Nanobody mutants against an archaeal phosphoribosylglycinamide formyltransferase

Target, a sequence from phosphoribosylglycinamide formyltransferase 1 of an Altiarchaeales archaeon: MKVHRMALAHGVKISGCTVMFVDEGKDTGPIIIQKAVPVLEDDTEDTLAERVMSAEKVAYSEALRLFGENRLQVLGDRVRILRKD

Starting binder, a nanobody of 122 residues: QVQLVESGGGSVQAGGSLRLSCAASGSSFSIYNMGWYRQAPGKQRELVAAILSNGGTLYADFVKGRFTISRDNAKNTVYLQMNSLKPEDTAVYYCKAVRNRDGNPYSNIEYWGQGTQVTVSS

Backbone model:
């Protein structure tokens, strides 16, 4: 909630979310998908938070789909998304 | 080239636990992305959980913290710990392994195991 409050206070027009794999016992991992989320003029902390949460769910579903399509290539600590055949 | 053998399936009552194992033979296990899928009668096979070669994990929404995927590269084995099992988890569970062929990032080869039956009764 604080990050959304700060975005609104500074007049930010774009916010976002990041989906990443999480290593066992860690809070971080390789980034797979990032989504940009618009900040609307009449947003509150709650409406912005809900929009970001919805984007996070979509991004996570995309990561699962990309795995099912065999489009995730591991390059050390990075993950590349391969094009469809 | 790579053979996958699942084990650990069986019958349990709802609320019980099972641990599935998938042993790999053949090529180097450590470079494969691994996944568990399941297929119930009359339904499409669906992804349950995935673990990448670097250890990153993904879970289907229906898992809701009940299952944990892990891998042991020294034993060439991937595991699925299934807790709080429900009758709707009844299915044949399949292991999948995927790697890029000959260094070409756009040519993936996938291998599947034979499946292991999980039955959860009320």
């Amino acid at each position: 909630m604080k990050v959304h409050r700060m975005a609104l206070a500074h007049g930010v027009k774009i916010s976002g979310c990041t989906v990443m794999f999480v290593d066992e016992g860690k809070d971080t991992g390789p980034i797979i998908i990032q989504k940009a989320v618009p900040v609307l003029e009449d947003d509150t902390e709650d409406t912005l938070a809900e929009r970001v949460m919805s984007a996070e769910k979509v991004a996570y579903s995309e990561a699962l789909r990309l795995f099912g399509e065999n489009r995730l290539q591991v390059l050390g600590d990075r993950v590349r998304i391969l094009r469809k055949d | 080239q790579v053979q996958l053998v699942e084990s650990g399936g069986g019958s349990v009552q709802a609320g019980g636990s099972l641990r599935l194992s998938c042993a790999a033979s053949g090529s180097s296990f450590s470079i494969y992305n691994m996944g568990w899928y399941r297929q119930a009668p009359g339904k499409q096979r669906e992804l349950v959980a995935a673990i990448l070669s670097n250890g990153g994990t993904l879970y289907a929404d229906f898992v809701k913290g009940r299952f944990t995927i892990s891998r042991d590269n020294a034993k060439n084995t991937v595991y699925l710990q299934m807790n709080s099992l429900k009758p709707e988890d009844t299915a044949v569970y399949y292991c999948k392994a995927v790697r890029n062929r000959d260094g070409n990032p756009y040519s993936n080869i996938e291998y599947w195991g034979q499946g292991t039956q999980v039955t959860v009764s009320s």

The site combines a target helix carrying Tyr60, Leu64 and Phe67 with strands carrying Phe21, Leu72 and Val74. Loops add polar target residues such as Asp23 and Asn70 to this hydrophobic surface. The nanobody starts with its framework and CDR2 on the hydrophobic part and CDR3 around target Asn70. Numbering runs sequentially along each chain and follows no antibody scheme.

All structures and binding changes here are computed, and none is confirmed by measurement. Each mutant carries swaps in the binder and is compared with the template, the best design so far.

The first mutant changes leucine 58 to valine in CDR2, where the leucine rests against target Phe21, Tyr60 and Ala63. Built from the starting design, it is predicted to be the weaker binder and is dropped. Val58 touches target Ala63 and Leu64, while binder Asn33 and Tyr59 lose their hydrogen bonds to the target. Valine branches close to the backbone, which may shift how the nanobody sits.

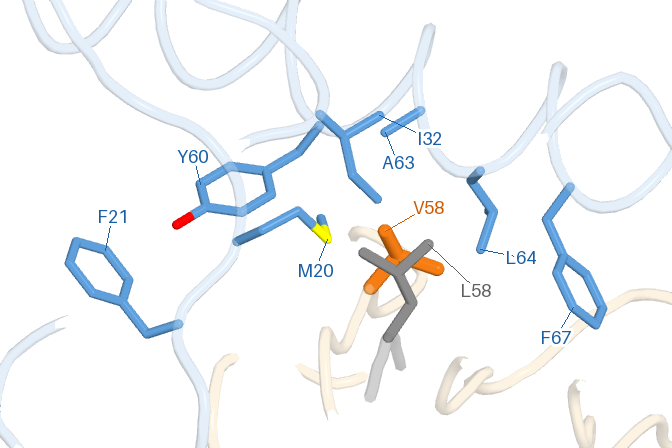
Leucine 58 to valine, with the old side chain gray, the new one orange and target residues, including Phe21, Tyr60, Ala63 and Leu64, blue. These views use one predicted model apiece and draw its polar contacts as dashes; some don't hold up in repeat predictions, and the text doesn't count them.

Next, valine 98 to threonine is paired with tyrosine 106 to glutamate, both in CDR3. The valine contacts target Asn70, and the tyrosine target Leu82 and Arg83. Predicted affinity probably stays level with the template, which is retained. Thr98, similar in shape to valine, still meets target Asn70. Glu106 finds no lasting partner, suggesting that the tyrosine's contacts are dispensable.

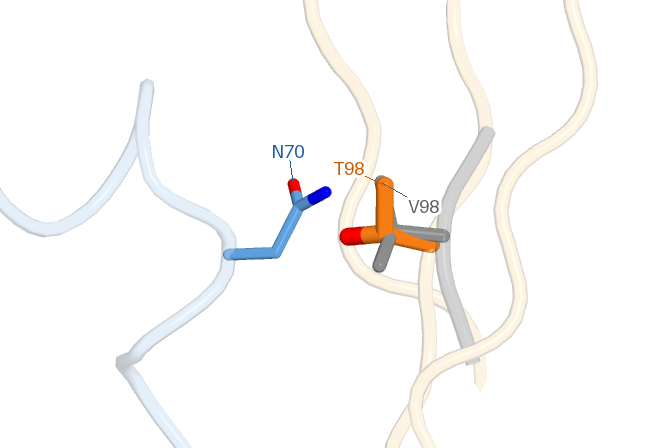
Valine 98 to threonine beside target Asn70.

Leucine 52 to alanine in CDR2 comes with valine 98 to serine. The leucine lies against target Phe21, Phe67 and Val74, and the valine against target Asn70. The model returns greatly impaired binding, and neither swap is kept. The mutant cannot be placed reliably on the target. Stripping hydrophobic bulk from position 52 is a plausible cause, though the serine may contribute.

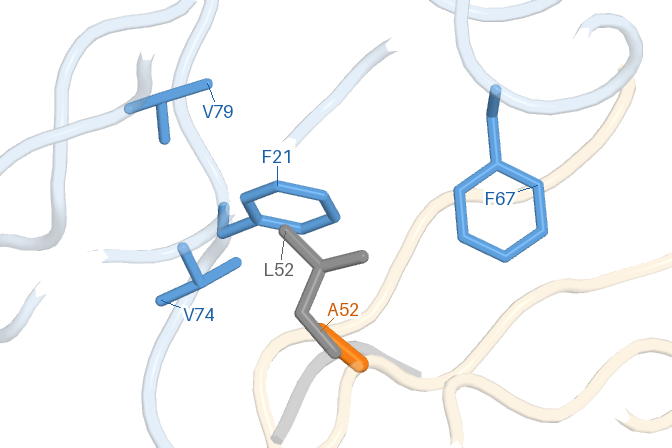
Leucine 52 to alanine among target Phe21, Phe67, Val74 and Val79.

Asparagine 33 to tryptophan in CDR1 is combined with glycine 56 to leucine in CDR2. The asparagine hydrogen-bonds to the backbone of target Leu72, and the glycine grazes target Phe21 and Val22. Built from the template, this is by far the weaker binder in the prediction and is discarded. No dependable binding arrangement emerges. Both swaps add bulk, so either could crowd the interface.

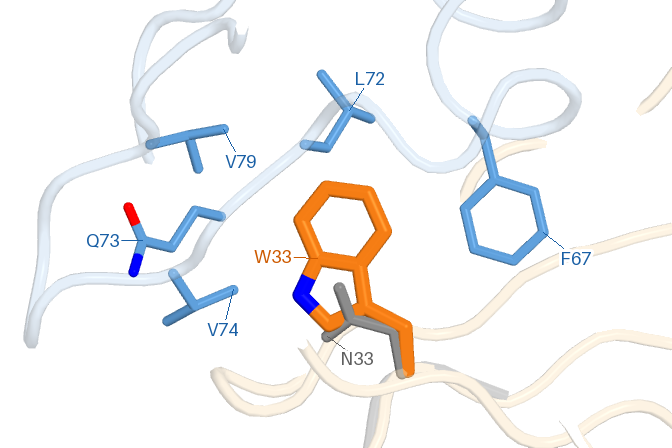
Asparagine 33 to tryptophan, laid onto the template's pose, near target Phe67, Leu72 and Val74.

The next mutant carries tyrosine 59 to phenylalanine in CDR2 and valine 98 to glutamine. The tyrosine's backbone hydrogen-bonds to target Tyr60, and the valine touches target Asn70. Affinity is predicted to rise above the template's, and this mutant takes its place. Phe59 preserves the backbone bond. Gln98 contacts target Phe67 and Asn70 and hydrogen-bonds to the Phe67 backbone. Target Asn70 gains a bond to the backbone of binder Arg99 and loses its bond to binder Lys96. Glutamine's longer reach and amide tip could explain the gain, but the swaps are not tested separately.

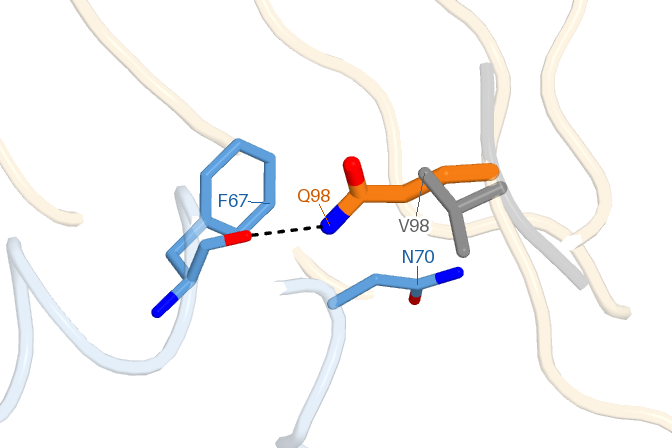
Valine 98 to glutamine with target Phe67 and Asn70.

Glutamine 98 to phenylalanine puts an aromatic ring where the amide meets target Phe67 and Asn70. Computed binding is severely impaired, so glutamine stays. The model settles on no trustworthy complex. The ring cannot replace the hydrogen bond and is probably too bulky for a space that accepts valine, threonine and flexible glutamine.

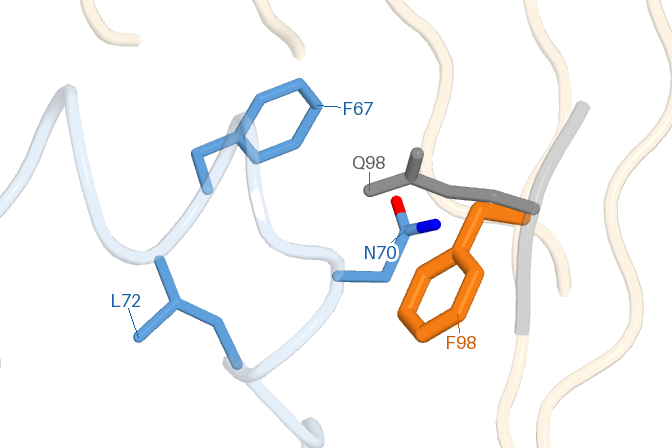
Glutamine 98 to phenylalanine near target Phe67, Asn70 and Leu72.

Phenylalanine 59 to leucine alters the CDR2 residue whose backbone bonds to target Tyr60. The mutant is predicted to be neither stronger nor weaker, and the template keeps phenylalanine. Leu59 makes the same bond, and binder Lys64 gains contact with target Tyr60. An interaction made through the main chain presumably depends little on the side chain.

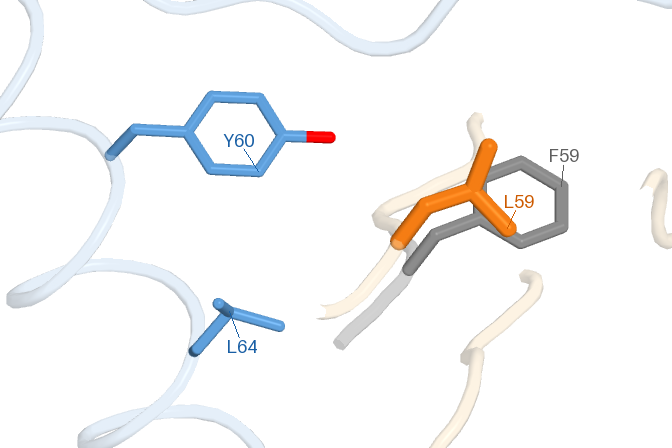
Phenylalanine 59 to leucine beside target Tyr60 and Leu64.

Alanine 50 to threonine changes a CDR2 residue lying against target Phe67. Predicted affinity sinks far below the template's, and the swap is dropped. The nanobody's placement becomes uncertain. The likely reading is that a methyl group fits against the target ring, whereas a branched side chain with a hydroxyl is too large or too polar.

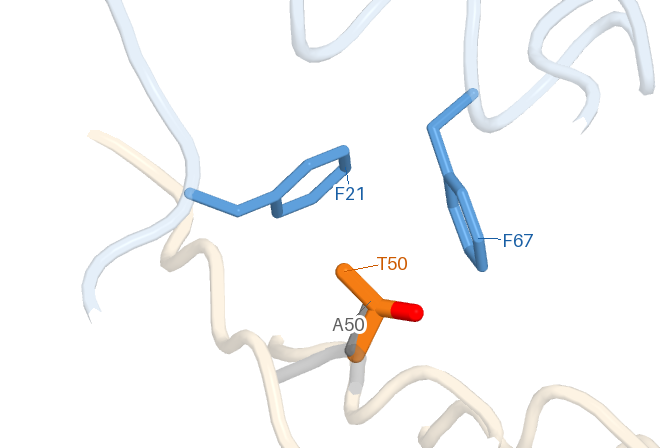
Alanine 50 to threonine with target Phe21 and Phe67.

In CDR3, asparagine 104 to glycine accompanies tyrosine 106 to lysine. The asparagine brushes target Leu82, while the tyrosine now contacts target Lys84 and bonds to the backbone of target Asp85. The model reports essentially unaltered binding, and the template stands. Neither new residue holds a steady contact, and binder Pro105 loses its contacts, but binder Asp102 gains a salt bridge to target Arg80. This stretch of loop seems able to trade partners at little cost.

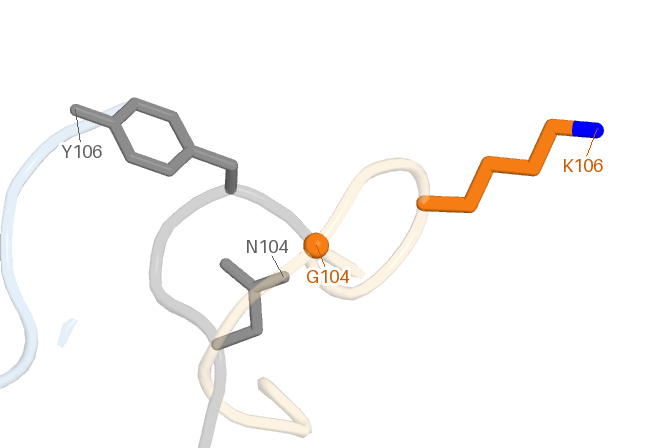
Tyrosine 106 to lysine and asparagine 104 to glycine, with the old binder laid onto the new pose and no target residue close enough to draw.

Arginine 99 to tyrosine replaces a CDR3 residue whose backbone hydrogen-bonds to target Asn70. The mutant is expected to bind about as strongly as the template and is not adopted. Tyr99 keeps the bond, although binder Pro105 again loses contact with target Leu82, Arg83 and Lys84. As at binder position 59, the backbone appears to do the work.

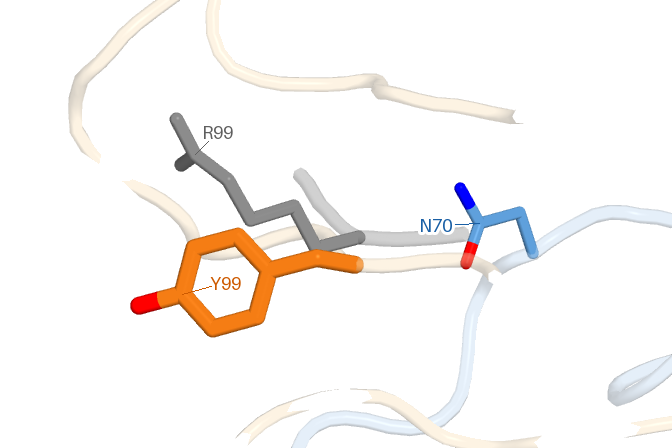
Arginine 99 to tyrosine beside target Asn70.

Asparagine 33 to threonine is paired with asparagine 108 to serine in CDR3. The former asparagine bonds to the backbone of target Leu72, and the latter to target Asn70. Computed affinity falls far below the template's, so both asparagines stay. There is no reliable structure to inspect. The shorter side chains may fail to reach their partners, but the loss cannot be assigned to either swap.

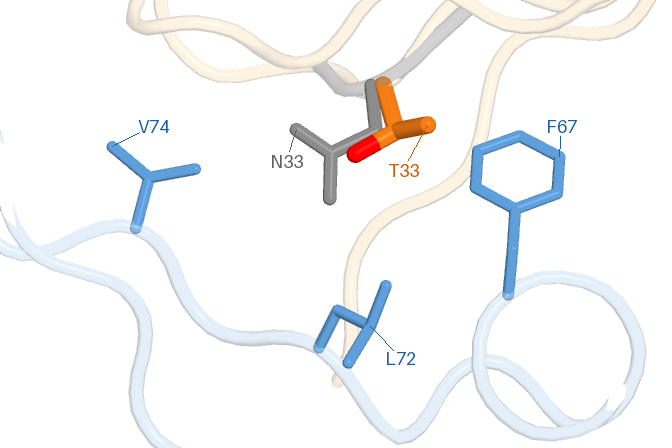
Asparagine 33 to threonine, laid onto the template's pose, near target Phe67, Leu72 and Val74.

Leucine 58 to glycine removes a CDR2 side chain that in this template touches target Ile32, Tyr60, Ala63 and Leu64. The model returns improved binding, and the mutant becomes the template. Gly58 only skims target Phe21, Tyr60 and Leu64, while binder Leu47 regains contact with target Leu64. The contacts alone hardly explain the gain. Glycine may let the nanobody settle against the helix in a way that branched valine, tried on the starting design, does not.

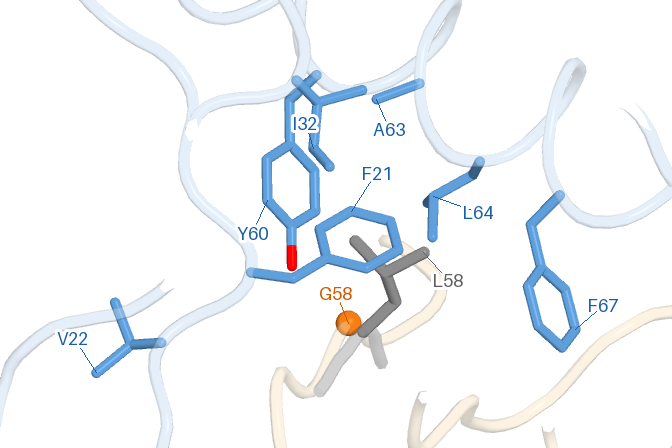
Leucine 58 to glycine among target Phe21, Ile32, Tyr60, Ala63 and Leu64.

Asparagine 33 to proline comes with glycine 56 to arginine. The asparagine still bonds to the target Leu72 backbone, and the glycine lightly meets target Phe21, Val22, Asp23 and Pro30. This mutant is predicted to be much the weaker binder and is set aside. Its position on the target is unresolved. Proline has no side-chain hydrogen-bond donor, and arginine may not fit in glycine's place; either could be responsible.

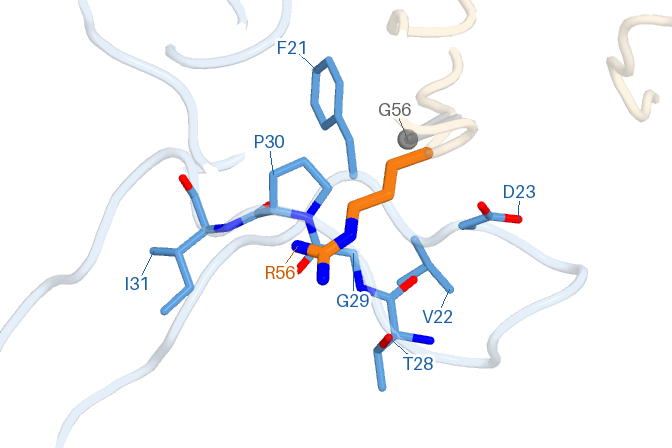
Glycine 56 to arginine, laid onto the template's pose, near target Phe21, Val22, Asp23 and Pro30.

Asparagine 33 to tryptophan now appears alone, replacing the amide bonded to the target Leu72 backbone. Predicted affinity drops far below the template's, and asparagine is kept. Again no credible complex is found. This swap is therefore damaging even with binder Gly56 intact, probably because the large ring cannot reproduce a compact polar contact.

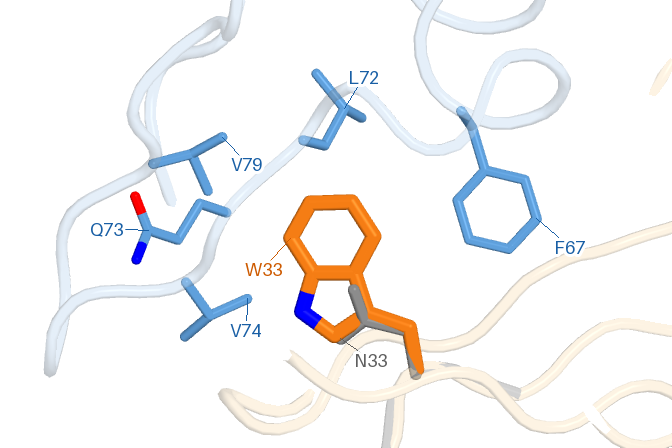
Asparagine 33 to tryptophan, laid onto the template's pose, with target Phe67, Leu72, Gln73, Val74 and Val79.

Within CDR2, leucine 52 to phenylalanine joins glycine 58 to alanine. The leucine nestles among target Phe21, Phe67 and Val74, and the glycine skims target Phe21, Tyr60 and Leu64. Modelled binding is greatly impaired, and the template is unchanged. The complex is too uncertain to read contacts from. Both residues grow, so overfilling at either position is plausible.

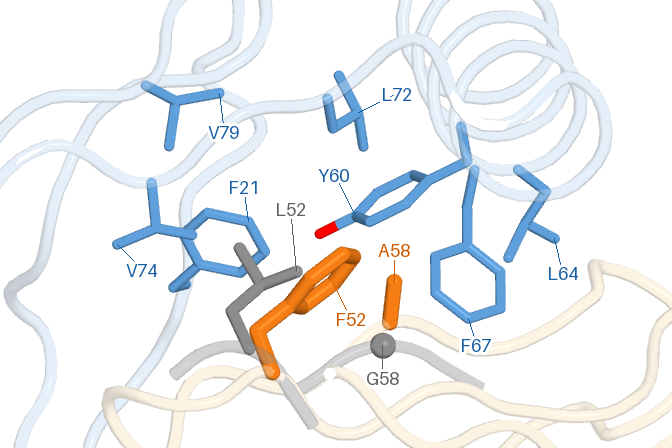
Leucine 52 to phenylalanine and glycine 58 to alanine near target Phe21, Tyr60, Leu64, Phe67 and Val74.

Asparagine 33 to glutamine is combined with lysine 96 to glutamate in CDR3. The asparagine bonds to the target Leu72 backbone, while the lysine now only grazes target Gly68. The mutant is computed to be a far weaker binder and is dropped. No placement is convincing. The longer amide may misalign the hydrogen bond, though the charge reversal could also be to blame.

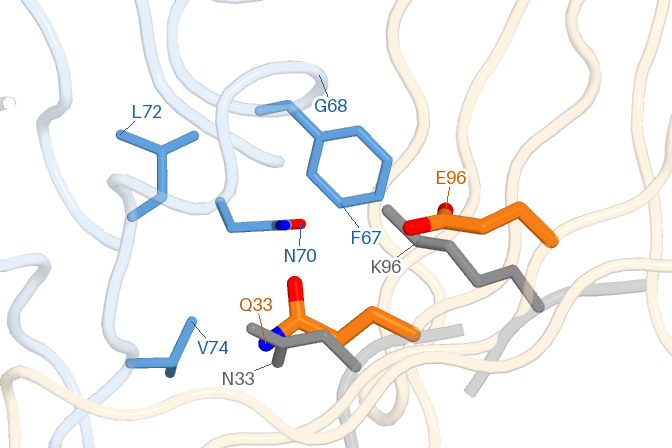
Asparagine 33 to glutamine and lysine 96 to glutamate near target Phe67, Gly68, Asn70 and Leu72.

Glycine 55 to arginine in CDR2 is paired with asparagine 108 to proline. The glycine makes faint contact with target Val22 and Asp23, as the asparagine now does with target Asn70. Predicted affinity rises above the template's, and both swaps are kept. Arg55 forms a salt bridge with target Asp23, Pro108 stays in light contact with target Asn70, and binder Tyr106 regains target Lys84. The charge pair is an attractive explanation, but proline may also help by stiffening CDR3, and neither is tested alone.

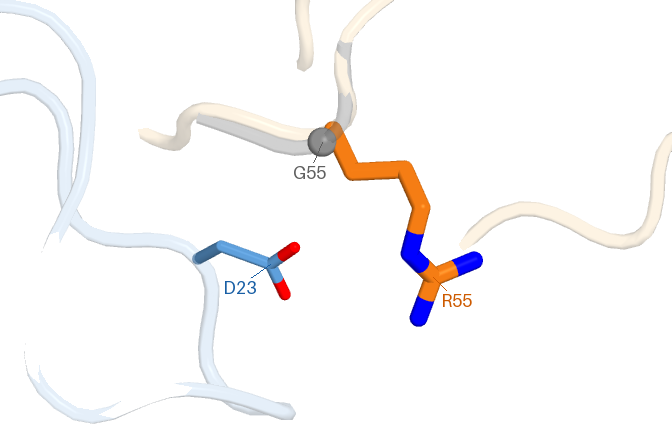
Glycine 55 to arginine beside target Asp23.

That mutant is the best design overall, predicted to bind far better than the start. It carries glycine 55 to arginine, leucine 58 to glycine, tyrosine 59 to phenylalanine, valine 98 to glutamine and asparagine 108 to proline.

Final binder: QVQLVESGGGSVQAGGSLRLSCAASGSSFSIYNMGWYRQAPGKQRELVAAILSNRGTGFADFVKGRFTISRDNAKNTVYLQMNSLKPEDTAVYYCKAQRNRDGNPYSPIEYWGQGTQVTVSS

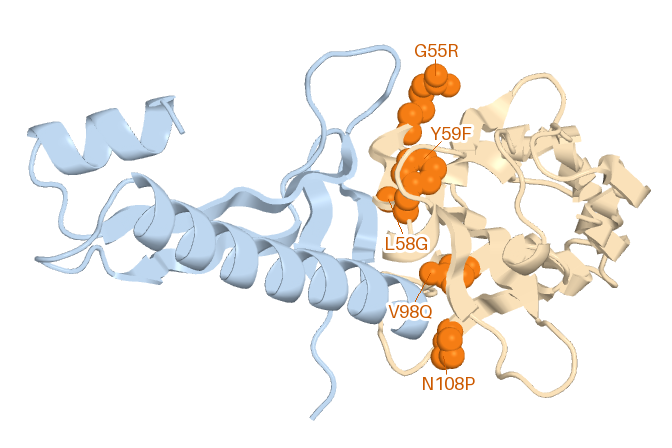
The whole final complex, with the target pale blue, the binder pale orange and side chains that differ from the start as orange spheres.

The predictions favor a closely fitted hydrophobic center, with binder Leu47, Ala50 and Leu52 around target Phe67, and glycine at binder position 58. Around it they favor amides that reach the target backbone: binder Asn33 to Leu72, Asn54 to Gly76 and Gln98 to Phe67. Binder Asn100 and Glu110 hydrogen-bond to target Asn70, and a positive side chain at binder position 55 complements target Asp23. Of the retained swaps, only glycine 58 shows its benefit in isolation.

Binder positions 57, 59 and 99 make backbone hydrogen bonds, and the latter two tolerate the other side chains tried, as do positions 104 and 106. The predictions disfavor tryptophan at 33, threonine at 50, valine at 58 and phenylalanine at 98. Every other mutant that replaces binder Asn33, Leu52 or Gly56 also fares far worse, though always with a second swap present. On this evidence, the favored binder keeps those residues, avoids extra bulk near target Phe67 and adds polar contacts around the rim.